The site to be bound on TrmB, a sugar-specific transcriptional regulator from Halobacteria, is a largely helical surface where basic, acidic and small polar side chains surround a few hydrophobic ones. Much of it is comfortable in water, so a binder has to make up for the solvation it strips away. The binder here is an antibody Fv. All structures and outcomes below are computed, with each verdict resting on a predicted interface and none on an experiment.

Target sequence: MQRPIQSNSPSGTGLSTMPADLESPRAKLVYLYLSTQGDASITDLQNGLEMKKLSLYSILGTLRERGLVDQDAERYRIA

Starting Fv: VH: EVQLVQSGPELKKPGASVKVSCKASGYTFTYFAINWVRQAPGQGLEWMGWIVTDNSDITYADDFKGRFVFSLDTSVSTAYLQISSLKAEDTAVYYCERVGERNNWGQGTLVTVSS VL: DIQVTQSPSSLSASVGDRVTITCITSTDVDSELNWYQQKPGKVPKLLISGDNELQPGVPSRFSGSGSGTDFTLTISSLQPEDVATYYCLQIYDTPLTFGQGTKVEIK

Backbone model:
Amino acid sequence: MQRPIQSNSPSGTGLSTMPADLESPRAKLVYLYLSTQGDASITDLQNGLEMKKLSLYSILGTLRERGLVDQDAERYRIA
Amino acid sequence: EVQLVQSGPELKKPGASVKVSCKASGYTFTYFAINWVRQAPGQGLEWMGWIVTDNSDITYADDFKGRFVFSLDTSVSTAYLQISSLKAEDTAVYYCERVGERNNWGQGTLVTVSS
Amino acid sequence: DIQVTQSPSSLSASVGDRVTITCITSTDVDSELNWYQQKPGKVPKLLISGDNELQPGVPSRFSGSGSGTDFTLTISSLQPEDVATYYCLQIYDTPLTFGQGTKVEIK
């Protein structure tokens, strides 16, 4: 939840800085996609990144375990 | 520590059914899918399919559509493989494996189908 | 289905030898291919994951190379504890497909 008090973070669009310790190029792509698109379903990610479900679920599992991504219903977003 | 602990070995007659369990610990079960892999005695590894633990989305390899059923009980972080109408050629070790970037295999469950 | 052809089916080498194992896929799998080691009587162990990433705790004498359709697992200096059967697995698309395996023995 963002407060109305002035913040130096990019506003409103969900833009977030790429964690420096993401190792996988595909994990970086998924993270970047979510940070620029707000949130996404698995289908949105498949179409936007041209990635197969197996890779996406594996990457999203890792990102969720690290606290970098949250899921609500069937949509993923930056935590 | 991530662990996948499978149920013990089974000795069955043809025509019976078996249910193999795979209990996960050390991580959030619904974050990672589960692969099922078969290895017949003296043979190679064979991918049977996977189940997404978050929404129960399942994919079976063609040879495993029918008598092989994957299921979950997320309340106890457990995946199941049920094989019905057992045949002698179902004799194998059955493994569960957590889908992901790291090495997480169950210890295997030997199912022996013999007259 | 993506077919995976692994070669050789077996090999015998001396301690210290360089060993190579090859997997060729029927279609482009990008870099989505895993390598597993299975010692006799043991569960498979992931050595190298997609993008040729060496797993933690795996000795640096193991390496993976290749992308697209041609993949190689290399053991730079074979050790007695490397006696095992090695498998590749394409993880690009379902059904996931294993190579037939390569049994590695010491002369």

Binder residues carry H: for the heavy chain or L: for the light chain, and target residues have no prefix. Numbering runs sequentially along each chain, not by an antibody scheme. Each trial is built on and compared with the parent, the best design up to that point.

## Trial 1: H:D54R

With H:D54R in CDR-H2, the design is a far poorer predicted binder, and the parent stays. H:Asp54 forms a salt bridge with Arg64 and a hydrogen bond to Gln71. The mutant cannot be placed reliably on the target, so its contacts are unknown. Putting a positive charge where this parent pairs with Arg64 is a plausible cause.

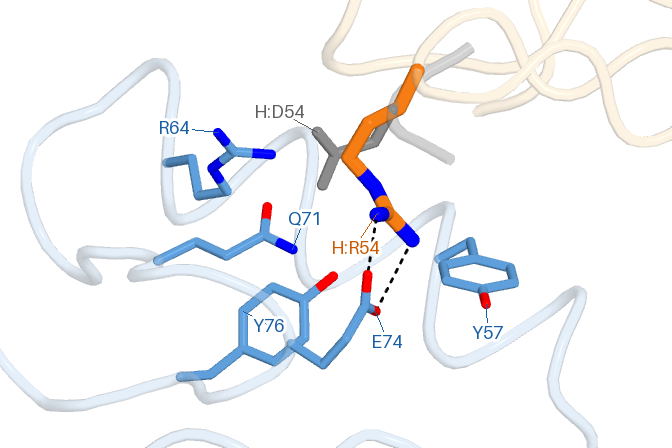
H:D54R near Arg64, Gln71 and Glu74, with the old side chain gray, the new one orange and target residues blue. Each close-up shows one of several predicted models, with close polar atoms joined by dashes; the text goes by what most predictions agree on, which may be fewer bonds.

## Trial 2: H:Y31H, H:F32L, L:D30Y, L:Y92F

Combining H:Y31H, H:F32L, L:D30Y and L:Y92F makes the modelled interface deteriorate, and the set is dropped. In CDR-H1, H:Phe32 lies across Gly61, Thr62 and Glu65, whereas leucine reaches only Gly61. In CDR-L1, tyrosine gives up the salt bridge from L:Asp30 to Arg26. These losses may outweigh the gains, which include a hydrogen bond from H:His31 to Glu65. L:Phe92 rests on Lys52 as the tyrosine does.

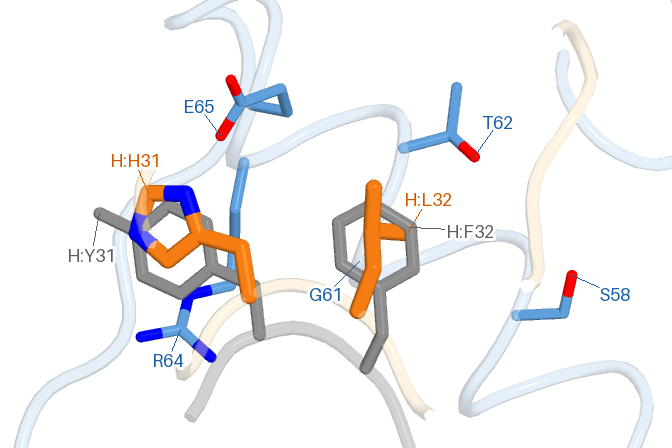
H:Y31H and H:F32L beside Gly61, Thr62, Arg64 and Glu65.

## Trial 3: H:A33V, H:E101L, L:Y92D

Together, H:A33V, H:E101L and L:Y92D give a better predicted binder, which becomes the parent. In CDR-H3, H:Glu101 only grazes the target, but leucine settles against Ser24, Ala27, Ile59 and Thr62, and its backbone hydrogen-bonds to Thr62. This uncharged patch probably suits a hydrocarbon better than a carboxylate.

H:Val33 gains contact with Tyr57, and L:Asp92 in CDR-L3 adds a salt bridge to Lys52, so the credit cannot be assigned to one mutation. The gain comes despite the loss of the salt bridges from H:Asp54 to Arg64 and from L:Asp30 to Arg26.

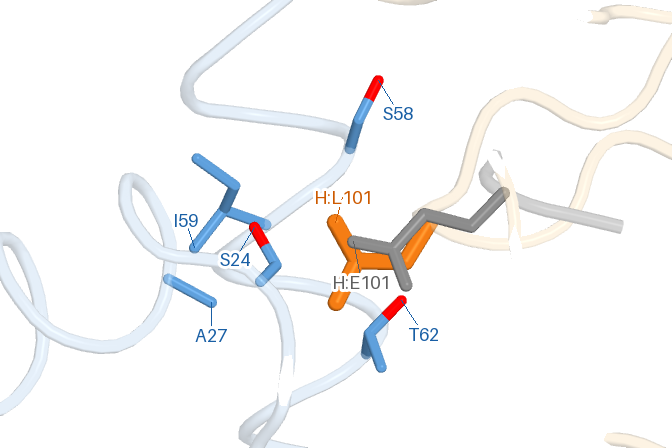
H:E101L among Ser24, Ala27, Ile59 and Thr62.

## Trial 4: H:G100A, L:G50L, L:I91L

The set H:G100A, L:G50L and L:I91L yields a poorer predicted binder and is not kept. H:Ala100 gains a backbone hydrogen bond to Ser58. In CDR-L2, leucine replaces the backbone hydrogen bond between L:Gly50 and Arg26 with packing, while L:Leu91 still meets Leu54. Elsewhere, H:Thr28 loses its hydrogen bonds to Glu65 and H:Leu101 leaves Ile59, which suggests that the Fv sits differently.

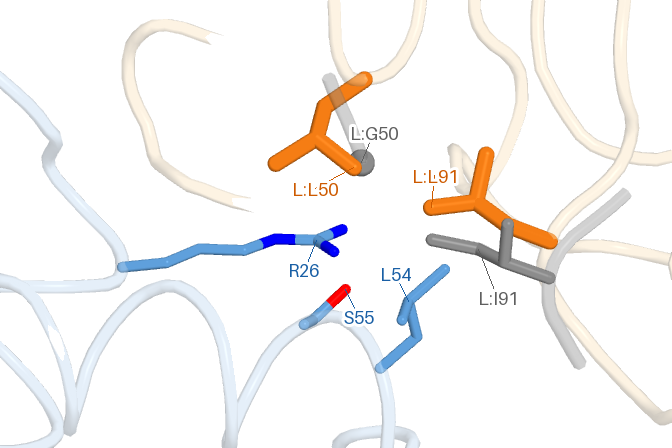
L:I91L and L:G50L with Arg26, Leu54 and Ser55.

## Trial 5: H:G100A

When H:G100A is made alone, the modelled interface improves, and the mutation is carried forward. Glycine here hardly reaches Ser58 or Thr62. With alanine, the backbones of both H:Ala100 and H:Leu101 hydrogen-bond to Ser58, perhaps because the methyl group restricts CDR-H3 to a suitable shape. The setback in trial 4 therefore points to one or both light-chain mutations.

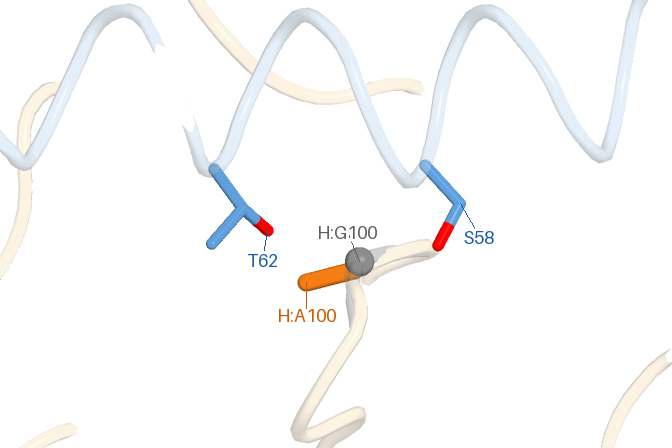
H:G100A next to Ser58 and Thr62.

## Trial 6: H:D54R, L:E32L, L:D51I

Under H:D54R, L:E32L and L:D51I, the modelled interface deteriorates sharply, so the parent stands. L:Glu32 in CDR-L1 forms a salt bridge with Arg26 and hydrogen bonds to Ser55 and the Lys52 backbone. Leucine merely leans on Arg26, and losing that polar network is a likely cause. L:Ile51 also lacks the aspartate's contact with Arg26, while H:Arg54 trades a hydrogen bond to Gln71 for packing there and a bond to the Ala73 backbone.

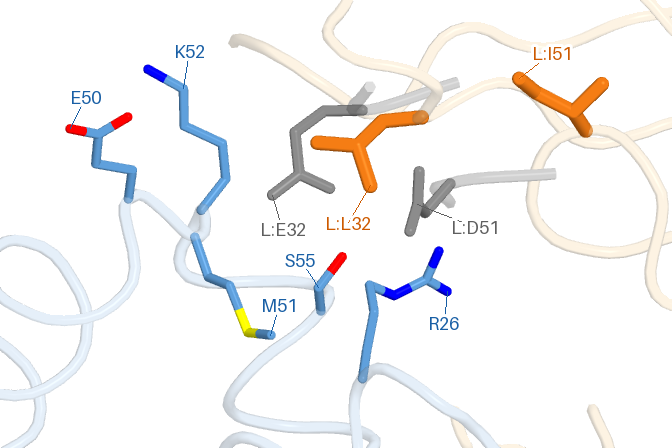
L:E32L and L:D51I facing Arg26, Lys52 and Ser55.

## Trial 7: H:F32L, L:D51S, L:D92W

A design carrying H:F32L, L:D51S and L:D92W is a much poorer predicted binder and is discarded. As in trial 2, H:Leu32 keeps Gly61 but loses Thr62 and Glu65, suggesting that a flat ring covers this helix face better. L:Ser51 loses contact with Arg26, and H:Thr28 no longer bonds to Glu65, although H:Arg98 pairs with it. L:Trp92 still lies against Lys52 but offers no opposite charge.

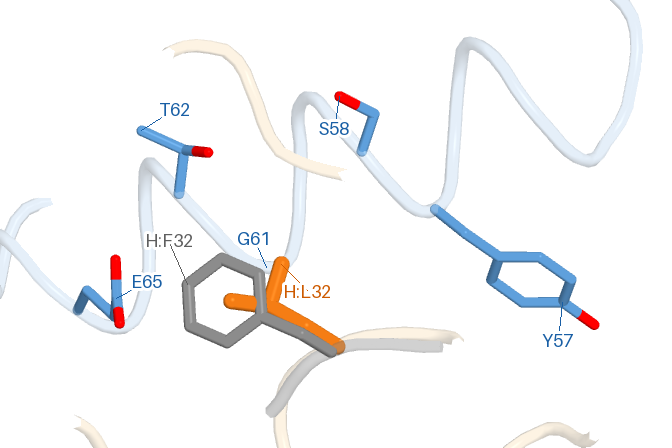
H:F32L alongside Gly61, Thr62 and Glu65.

## Trial 8: H:L101E, L:E53D, L:D92Y

H:L101E and L:D92Y restore starting residues, and together with L:E53D they produce a poorer predicted binder. None is retained. L:Glu53 in CDR-L2 runs along Ser24, Pro25 and Arg26, hydrogen-bonding to Ser24 and the Arg26 backbone. Aspartate, one methylene shorter, scarcely reaches this segment. H:Glu101 keeps the backbone bonds and even hydrogen-bonds to Ser24, but holding a charge against Ile59 may carry a desolvation cost. L:Tyr92 stays on Lys52.

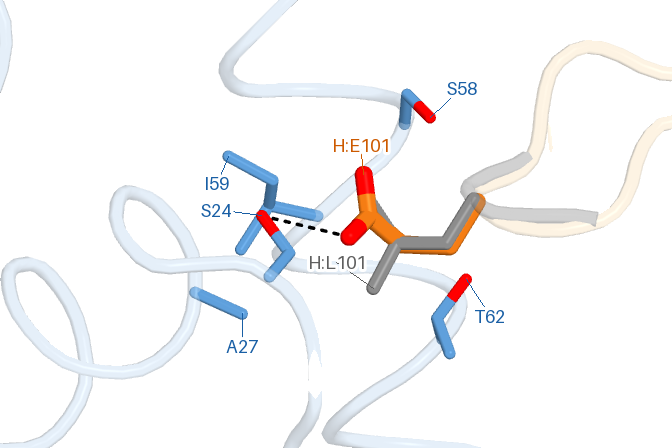
H:L101E with Ser24, Ser58, Ile59 and Thr62.

## Trial 9: H:T30M, L:G50R, L:I91F

After H:T30M, L:G50R and L:I91F, the modelled interface deteriorates greatly, and the parent is unchanged. L:Arg50 brings a positive charge close to Arg26, where glycine has no side chain. L:Phe91 in CDR-L3 still contacts Leu54 but is bulkier, and position H:30 remains at the fringe near Arg64. Repulsion or crowding could explain why CDR-H3 also loses contacts with Ser24, Ser58 and Thr62.

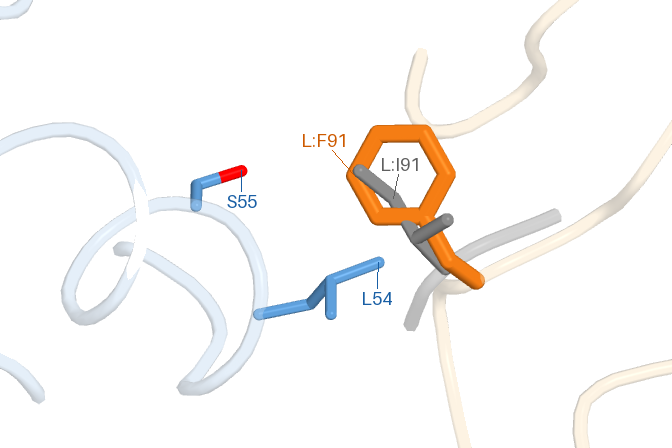
L:I91F beside Leu54 and Ser55.

## Trial 10: H:D54R

On the present parent, H:D54R leaves predicted binding about the same and is not adopted. Arginine exchanges the hydrogen bond to Gln71 for packing on that residue and a salt bridge with Glu74. Unlike in trial 1, the aspartate has no salt bridge with Arg64 to lose, which may be why the same mutation is now tolerated.

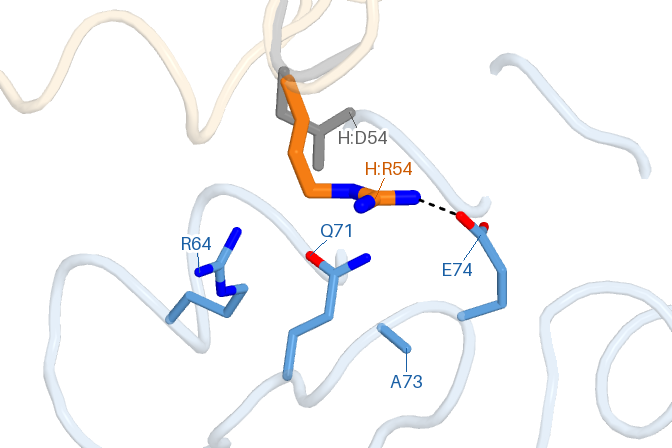
H:D54R among Arg64, Gln71, Ala73 and Glu74.

## Trial 11: H:Y31M, H:V99T, H:R102K, L:E32Q

Introducing H:Y31M, H:V99T, H:R102K and L:E32Q gives a far poorer predicted binder, which is set aside. No trustworthy placement emerges, so only the parent's contacts offer clues. Glutamine cannot reproduce the salt bridge from L:Glu32 to Arg26, methionine removes the ring resting on Arg64 and Glu65, and threonine adds polarity where H:Val99 meets Leu54. Lysine preserves the charge at H:102. Their separate effects are unresolved.

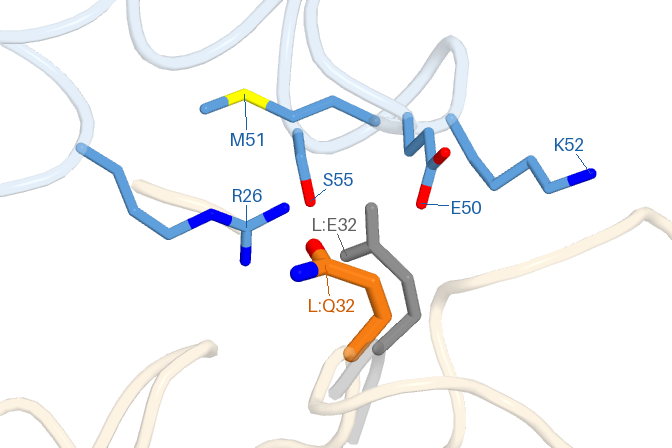
L:E32Q laid onto the parent's pose, near Arg26, Lys52 and Ser55.

## Trial 12: H:N35D

The single CDR-H1 mutation H:N35D makes the modelled interface deteriorate severely, so asparagine stays. H:Asn35 only brushes Leu54, and aspartate makes no consistent contact, so the contacts do not explain a loss this large. One possibility is that a charge at this usually sheltered position disturbs the neighbouring loops.

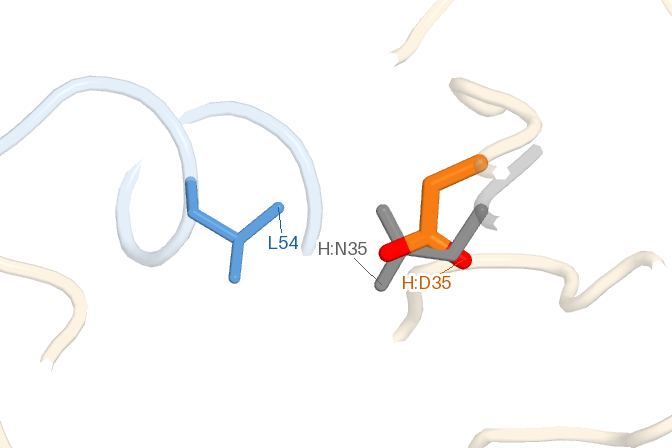
H:N35D with Leu54.

## Trial 13: H:T53V, H:D54R, H:R102E, L:D30G

With H:T53V, H:D54R, H:R102E and L:D30G, the modelled interface improves, and all four pass into the parent. H:Arg102 in CDR-H3 pairs with Glu23 but sits close to Arg66. Glutamate gives up the first interaction and turns the second into a salt bridge. L:D30G removes a negative charge near Glu50.

H:Arg54 lies on Gln71, hydrogen-bonds to the Ala73 backbone and pairs with Glu74, while position H:53 has no stable contact before or after. Since H:D54R alone is neutral, relief of like-charge repulsion is a reasonable explanation, though the other mutations are not isolated.

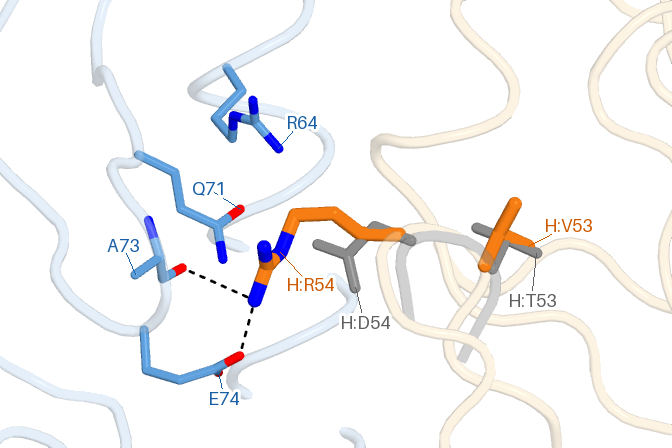
H:D54R and H:T53V near Gln71, Ala73 and Glu74.

## Trial 14: H:V99A

Trimming CDR-H3 with H:V99A makes little difference to predicted binding, and the parent keeps valine. H:Val99 touches Leu54 and Ser58, and alanine only Leu54. The loop's backbone bonds to Ser58 and the salt bridge from H:Glu102 to Arg66 also vanish. These losses do not account for a level result, and they caution against treating any one of those bonds as essential.

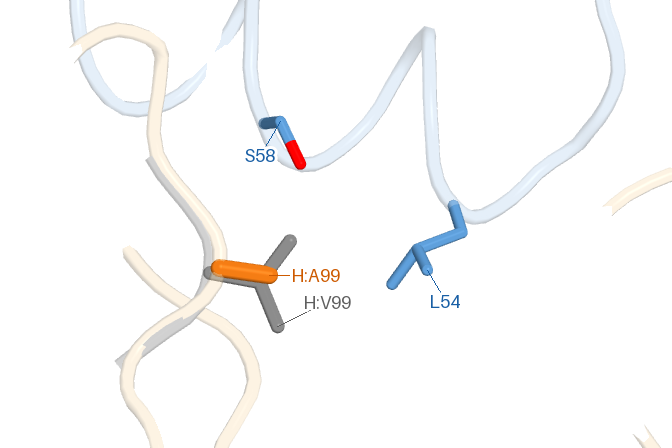
H:V99A beside Leu54 and Ser58.

## Trial 15: H:Y27S, H:Y31W, H:R54P

H:Y27S, H:Y31W and H:R54P add up to a much poorer predicted binder and are not carried forward. Proline still touches Gln71 but loses the arginine's bonds to Ala73 and Glu74. H:Trp31 makes a backbone hydrogen bond to Arg64 in place of the tyrosine's packing on Arg64 and Glu65, and H:Ser27 loses a marginal contact. CDR-H1 appears to shift, as H:Thr28 releases Glu65 and H:Phe32 leaves Thr62 for Tyr57, Arg64 and Gln71.

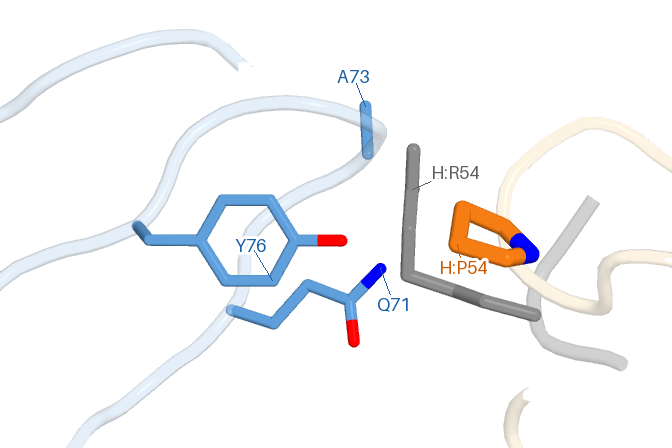
H:R54P near Gln71, Ala73 and Tyr76, with the parent laid onto the new pose.

## Trial 16: L:D51E

With L:D51E in CDR-L2, the modelled interface holds steady, and the parent remains. The longer side chain loses the aspartate's contact with Arg26, but nearby L:Glu53 gains a salt bridge to that arginine. The loop keeps its charge, and the two changes may offset each other.

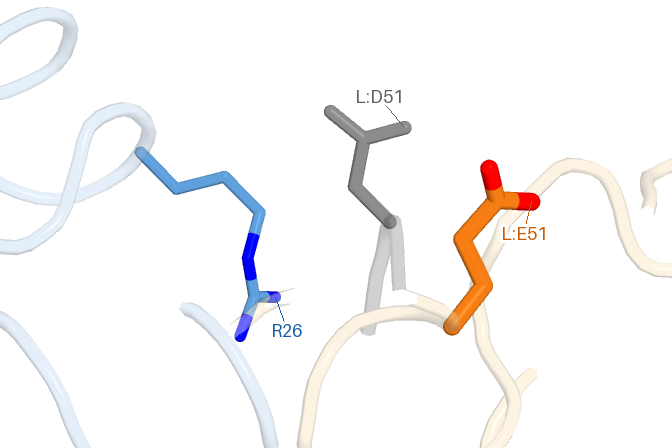
L:D51E next to Arg26.

## Trial 17: L:S31E

L:S31E in CDR-L1 gives a comparable predicted binder and is not taken up. Serine and glutamate both only skim Arg26, so the added charge probably stays in solvent, where it contributes little.

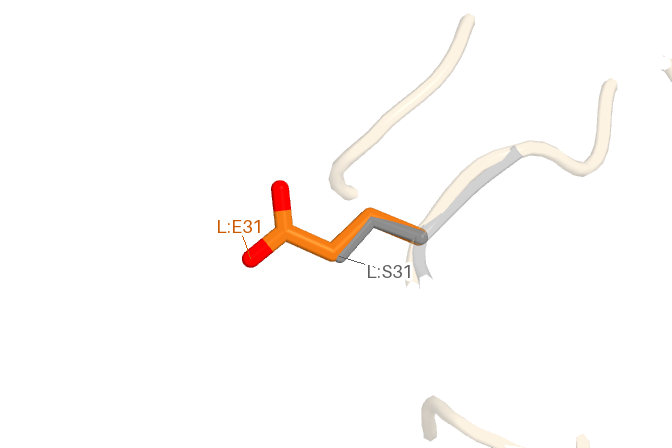
L:S31E, with no target residue close enough to be drawn.

## The resulting design

The best design is the one from trial 13, a far better predicted binder than the start, with a confidently modelled interface. It carries H:A33V, H:T53V, H:D54R, H:G100A, H:E101L, H:R102E, L:D30G and L:Y92D.

Final Fv: VH: EVQLVQSGPELKKPGASVKVSCKASGYTFTYFVINWVRQAPGQGLEWMGWIVVRNSDITYADDFKGRFVFSLDTSVSTAYLQISSLKAEDTAVYYCERVALENNWGQGTLVTVSS VL: DIQVTQSPSSLSASVGDRVTITCITSTDVGSELNWYQQKPGKVPKLLISGDNELQPGVPSRFSGSGSGTDFTLTISSLQPEDVATYYCLQIDDTPLTFGQGTKVEIK

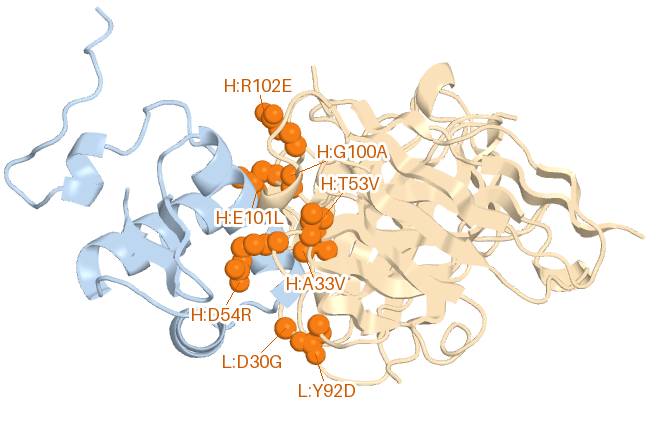
The whole final complex, with the target pale blue, the binder pale orange and side chains that differ from the start as orange spheres.

## What this target wants

At the centre, the predictions favor modest hydrophobic side chains: H:Leu101 against Ile59 and Thr62, H:Val33 on Tyr57, and L:Ile91 with valine or alanine at H:99 on Leu54. Alanine at H:100, whose backbone bonds to Ser58, is the only gain shown by a lone mutation. The rings of H:Tyr31 and H:Phe32 cover the helix from Gly61 to Glu65.

Around this centre, they favor charges matched to their immediate neighbours. Acidic L:Glu32, L:Glu53 and L:Asp92, with either acid at L:51, face the region of Arg26 and Lys52, and L:53 seems to need glutamate's reach. H:Glu102 meets Arg66. Position H:54 accepts arginine toward Glu74, but only in the designs where its pairing with Arg64 is already gone.

The predictions argue against aspartate at H:35. On the less direct evidence of combined mutations, they also disfavor removing the charge at L:32, a bulky or positive residue at L:50, leucine at H:32 and proline at H:54.